# Substitutions in a minibinder against a BRO family N-terminal domain

The target is a bacterial BRO family N-terminal domain: MAKKEVITYSQQTFENIKHTDENGTEFWYARELQKALEYTEYGKFLPVIKKAIEACRKTGFDEGNHFAHVSEMVNIGSGAERKMDSYKLSRYACYLIVMNGDPRKEVIALGQTYFAVKTRQNEI

The starting minibinder is: DEEEREFLRRRLRILEELYSALEEEYEDMQNPEYAANYSEEFRVFVKVAMYLARENMDKIRAELAQ

The predicted pose of the binder on its target:
């Protein structure tokens, strides 16, 4: 085994925000992934997602099941909630997003390791 | 700044390792003996991941070359 499996305490955040739908399919909400990757504004994170989608389109990867556009109720302060655009992201989508993330963020490197290990584990 | 450059070198090394692992998967998919173990979706996914990793490595390398 050339690469060991590594799940550190700092990487537990990505596991803690993983969701499973009624069919057993794992997914992540974009706004929760945003926070785990320490993007303070969704407007700064959205271009990272869009770049990954663009890469899918350039290479022929069908992004539709991996970057599923949804609406989420988001707390906008003062106790109010608003329906806002978001995504349900597959493990593959999260992997592509962190590959496109800001390399100066330490959590991006942690995300790259987490999703790479999880992807290899699921393909065996 | 030397501290920033060392930080970028560590990030580049992580990406290079990820890219190398993706290359191994890509080569395995070309082997008919193992081809049935890989979905078409995963084959295309690996190509996308390699493309993005290469773009990021190129950006970091260009920055370190200054």

All structures and binding outcomes here are computed predictions, not laboratory measurements.

1. The first mutant is R11I/F45V. In the starting baseline, binder R11 hydrogen-bonds to the backbone of target P103, and binder F45 sits among target F61, Y92, Y95 and L96. Per the model, the pair probably impairs recognition severely. No reliable bound arrangement emerges, so the cause could lie with either shortened side chain.

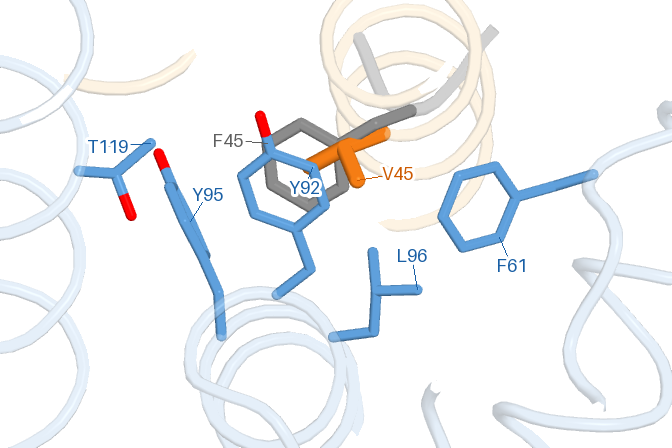
F45V overlaid on the starting pose, with the old side chain gray, the new one orange, and target F61, Y92, Y95 and L96 blue. These views use one predicted model apiece and draw its polar contacts as dashes; the text goes by what most predictions agree on, which may be fewer bonds.

2. F7D/A21P alters the first helix, where F7 rests against target R104 and A21 grazes target R120. The predicted effect on binding, judged against the baseline, is neutral. D7 makes no lasting contact and P21 still grazes R120, suggesting that neither original side chain is essential. The baseline stays.

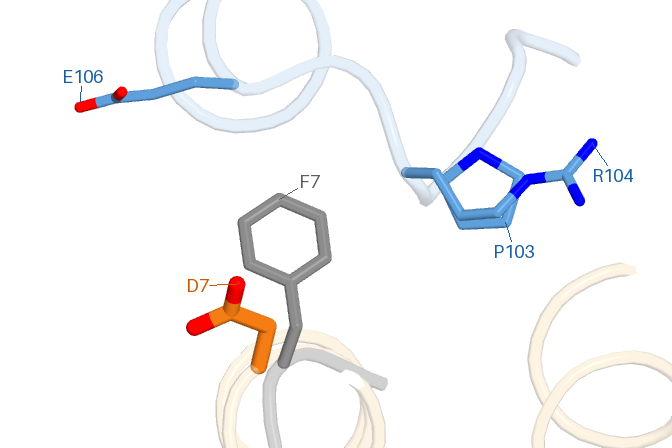
F7D with target P103, R104 and E106.

3. L18N/I60M replaces a leucine touching target M99 and Q112 and an isoleucine touching target P103. In this binder, the pair has no appreciable effect on modelled binding and is not kept. N18 only brushes the target, while M60 retains the P103 contact. Close packing at position 18 seems dispensable in this baseline.

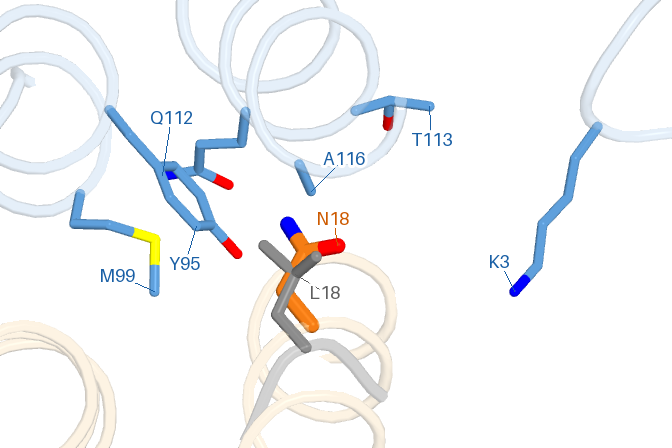
L18N with target Y95, M99, Q112 and T113.

4. In I14N/L52W, the outgoing I14 skims target A109 and Q112, and L52 lies against target A55 and L96. Introduce both and you get a steep decline in predicted binding, with no dependable pose. Tryptophan may be too bulky for the leucine's site, though the asparagine could also contribute.

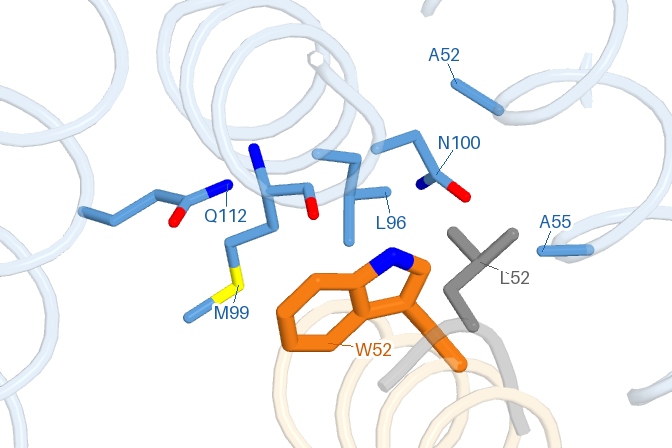
L52W with target A55, L96, M99 and N100.

5. L52I changes only that leucine beside target A55 and L96. Computed binding by this mutant far surpasses the baseline's, and it becomes the new baseline. I52 keeps both contacts and adds target M99, while contacts shift along the binder's first helix. Isoleucine is the same size as leucine but branches nearer the backbone, so the gain probably reflects a better fit to this hydrophobic patch.

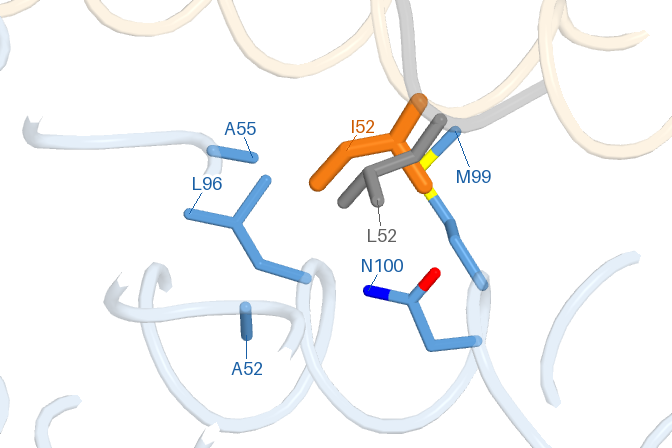
L52I with target A55, L96 and M99.

6. E25I/V48T replaces a glutamate grazing target T119 and N122 and a valine nestled among target A55, C56, T59, F61 and L96. The predicted verdict on binding is favorable, and both substitutions are carried forward. I25 settles against T119, while T48 keeps most of valine's contacts and hydrogen-bonds to T59. Threonine offers a hydroxyl within a valine-like shape, which plausibly suits this site, but either substitution could supply the gain.

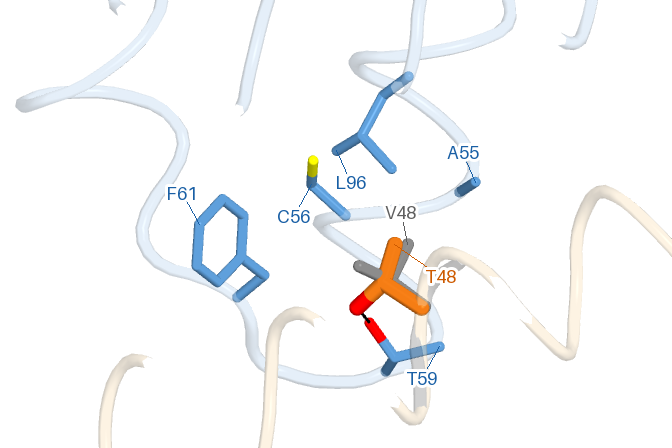
V48T with target A55, C56, T59, F61 and L96.

7. A21E/F45L changes an alanine now against target T119 and R120, and the phenylalanine, whose target partners now include F115. Per the model, the pair probably weakens recognition greatly. E21 finds no stable partner, and L45 fails to reach target Y95 and F115. Leucine may underfill this aromatic pocket, although the glutamate's effect is not separated.

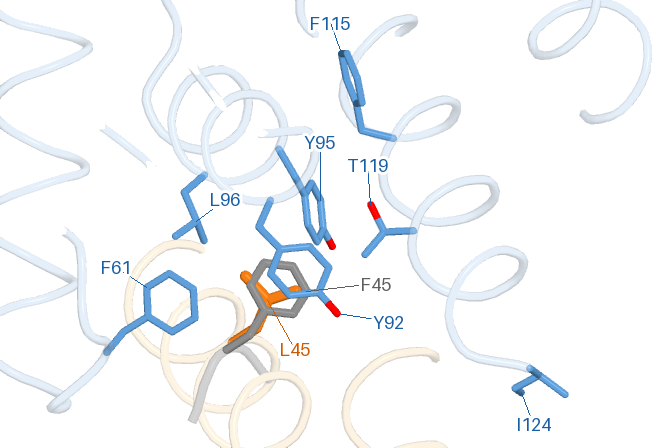
F45L with target F61, Y92, Y95, L96 and F115.

8. E4N/L22H replaces a glutamate salt-bridged to target R104 and a leucine touching target T119. Judged against the baseline, the modelled effect on binding is a large reduction. H22 hydrogen-bonds to target Y95 and T119, but N4 loses the salt bridge, and binder L18 and F45 both lose target F115. The new hydrogen bonds apparently cannot repay the lost charge pairing and packing.

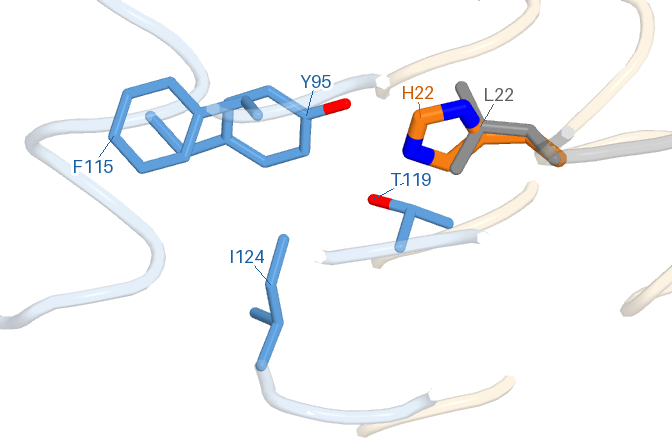
L22H with target Y95, F115 and T119.

9. E24A replaces a glutamate that forms a salt bridge with target R120. Introduced alone, it leaves predicted binding essentially unchanged and is not kept. A24 has no persistent contact, so this bridge probably adds little, as is common for charge pairs exposed to water.

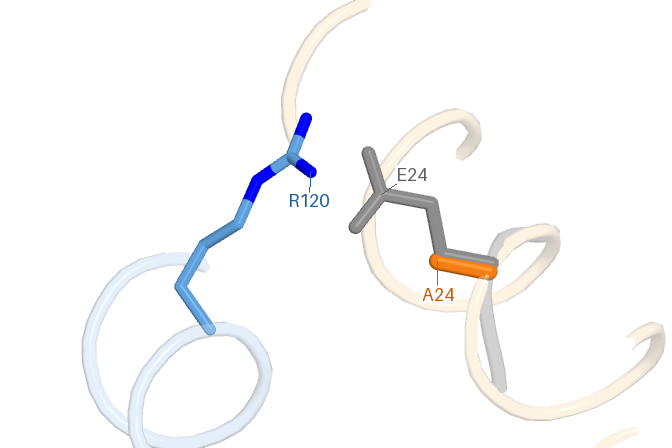
E24A with target R120.

10. L18Q/L22A exchanges two leucines, the first against target M99, F115 and A116, the second against target T119. Make these changes and you get a decline in expected binding. Q18 hydrogen-bonds to target Q112, while A22 loses steady contact. Reduced hydrophobic packing is the likely cause. The earlier tolerance of N18 points toward position 22, but that was on a different baseline.

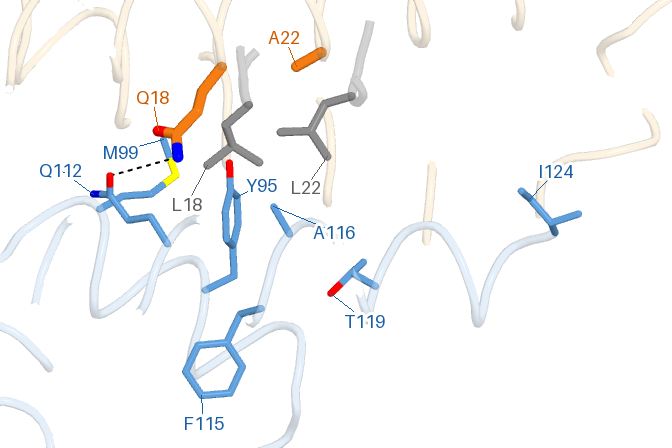
L18Q/L22A with target M99, Q112, F115, A116 and T119.

11. I14F/E55R replaces an isoleucine touching target A109 and Q112 and a glutamate that now lacks a steady partner. Modelled binding by this mutant exceeds the baseline's, and both substitutions are kept. F14 spreads across target Q112, T113 and A116, while R55 forms a salt bridge with target E54 and a hydrogen bond with target N100. The broader ring, the complementary charge or both may be responsible.

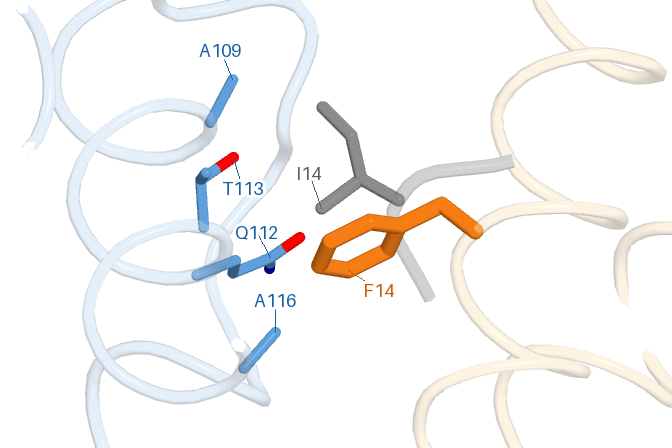
I14F with target A109, Q112, T113 and A116.

12. E17I/E41Q neutralizes two glutamates: E17 brushes target R120, and E41 both leans on and hydrogen-bonds to target H66. The computed call on binding is unfavorable. I17 remains marginal, and Q41 keeps the hydrogen bond without the packing. That looser fit, or the loss of negative charge near R120 or H66, may explain the drop.

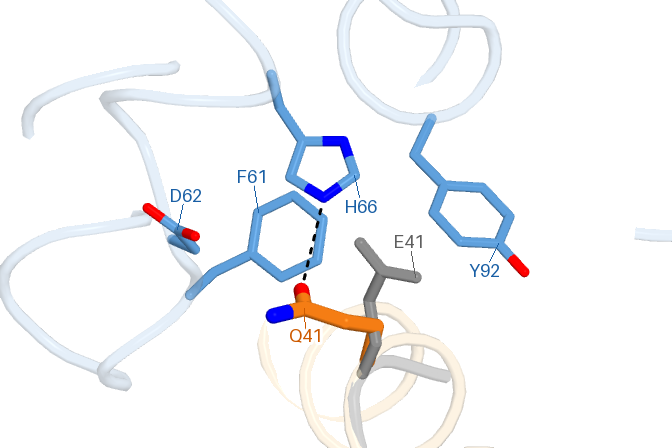
E41Q with target F61, D62, H66 and Y92.

13. A53V enlarges an alanine in glancing contact with target M99. Per the model, it probably leaves recognition intact. Valine engages M99 no more closely, suggesting that the extra bulk adds no useful surface. The baseline stays.

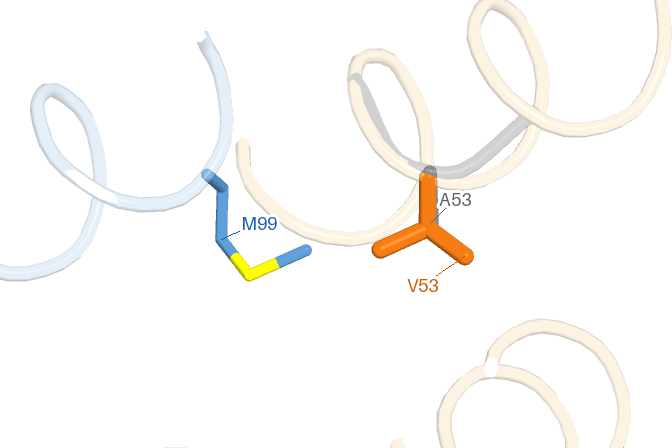
A53V with target M99.

14. F42P replaces a ring resting on target I124. Relative to the baseline, the predicted effect on binding is neutral, and F42 is retained. P42 only skims target Y92, but binder I25 picks up target T119 and I124, perhaps compensating. Proline also tends to be tolerated near the start of a helix.

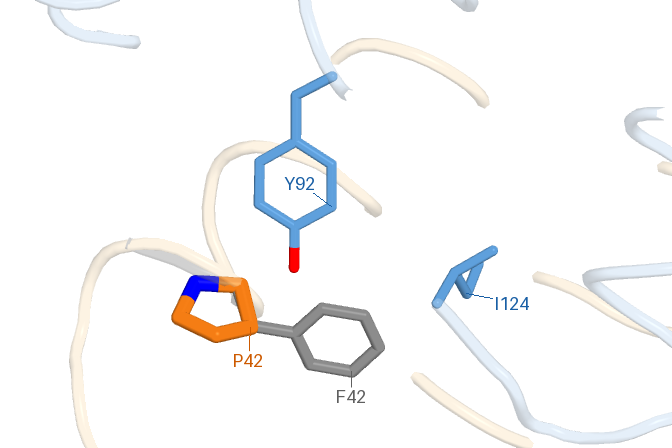
F42P with target Y92 and I124.

15. R11V changes the arginine that now lies on target P103 and hydrogen-bonds to target Q112. When introduced into this binder, it sharply impairs modelled binding. V11 still touches P103 but loses the hydrogen bond, and binder F7, F14 and L18 each give up some packing, despite new contacts elsewhere. Arginine's reach and polar tip probably help seat the first helix, which would also fit the result for R11I/F45V.

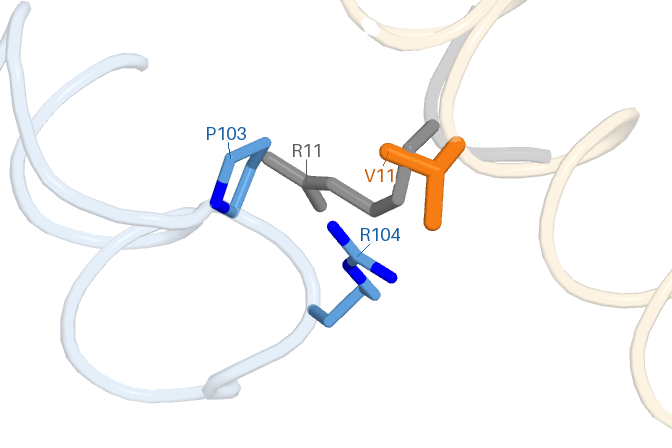
R11V, with the earlier binder overlaid on the new pose, beside target P103 and R104.

16. E4Y/N56M replaces the glutamate paired with target R104 and an asparagine hydrogen-bonded to the backbone of target M99. Introduce the two and predicted binding declines. Y4 merely grazes R104, and M56 touches M99 without the hydrogen bond. Either lost polar interaction could account for this.

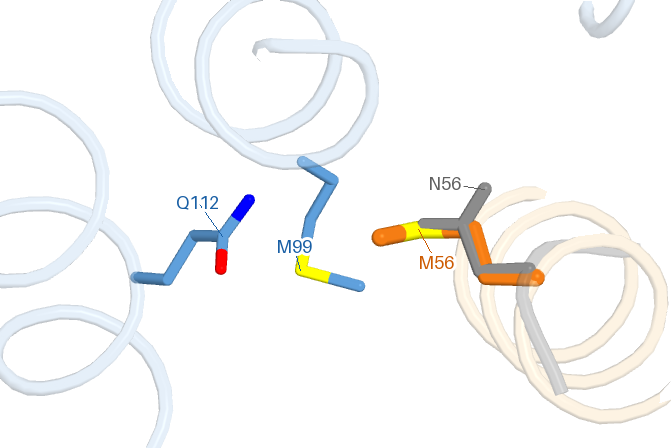
N56M with target M99 and Q112.

17. E17A/F45L changes the glutamate brushing target R120 and the ring surrounded by target F61, Y92, Y95, L96, F115 and I124. Computed binding by this mutant trails the baseline's by a wide margin. A17 has no stable contact, and L45 holds only Y92 and L96. With F45L faring poorly in two different pairings, an underfilled pocket is the likeliest explanation.

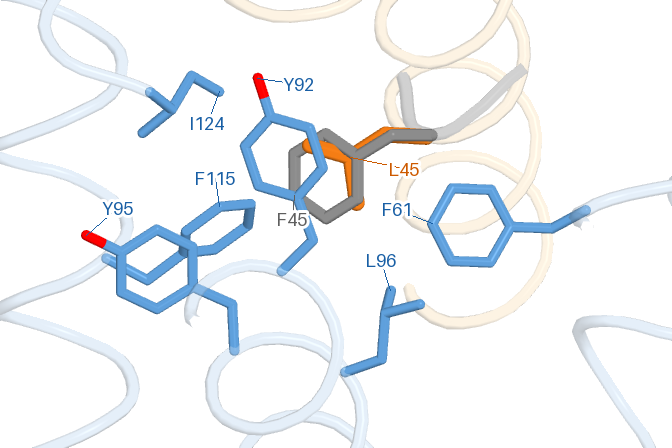
F45L with target F61, Y92, Y95, L96, F115 and I124.

18. A21E/F45K puts charges in place of an alanine now only grazing target T119 and R120 and that same enclosed ring. The predicted verdict on binding is strongly unfavorable. The model cannot place the mutant reliably, so there are no contacts to interpret. Burying lysine among hydrophobic residues is probably costly, though E21 may contribute.

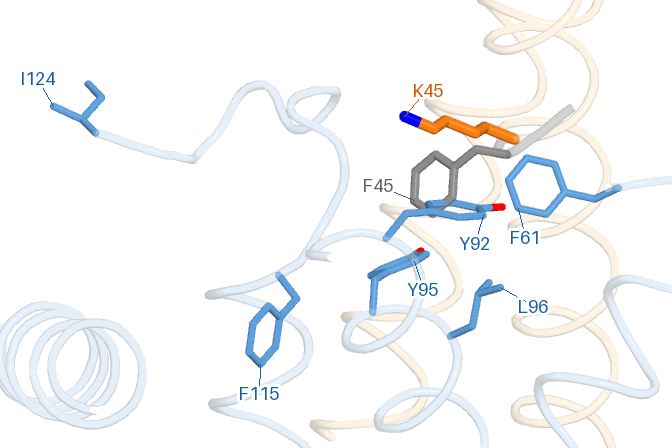
F45K with target F61, Y92, Y95, L96, F115 and I124.

The best design overall carries I14F/E25I/V48T/L52I/E55R and is predicted to bind far better than the start: DEEEREFLRRRLRFLEELYSALEEIYEDMQNPEYAANYSEEFRVFVKTAMYIARRNMDKIRAELAQ

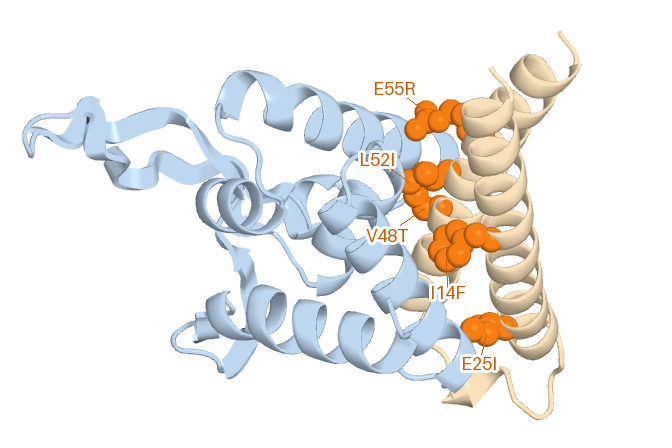
The final complex, with the target pale blue, the binder pale orange, and side chains that differ from the start as orange spheres.

On the binder's second helix, the predictions favor a closely fitted hydrophobic core: phenylalanine at 45 for the target's aromatic pocket, and isoleucine at 52 against target A55, L96 and M99. Around it they favor matched polar groups, with binder T48 at target T59, binder R55 at target E54 and N100, binder E41 at target H66, and binder N56 at the target M99 backbone. Each of these four was tested only alongside another substitution.

On the first helix, the clearest preference is arginine at 11, reaching target Q112. Paired substitutions also support an aromatic ring at 14, hydrophobic side chains at 22 and 25 and less clearly at 18, and glutamate at 4 facing target R104. Binder positions 7, 24, 42, 53 and 60 tolerate the substitutions tried. The predictions argue against shortening R11 and, with less certainty about the individual cause, against smaller or charged residues at 45, a bulky ring at 52, and hydrogen bonds gained at the expense of packing around target F115.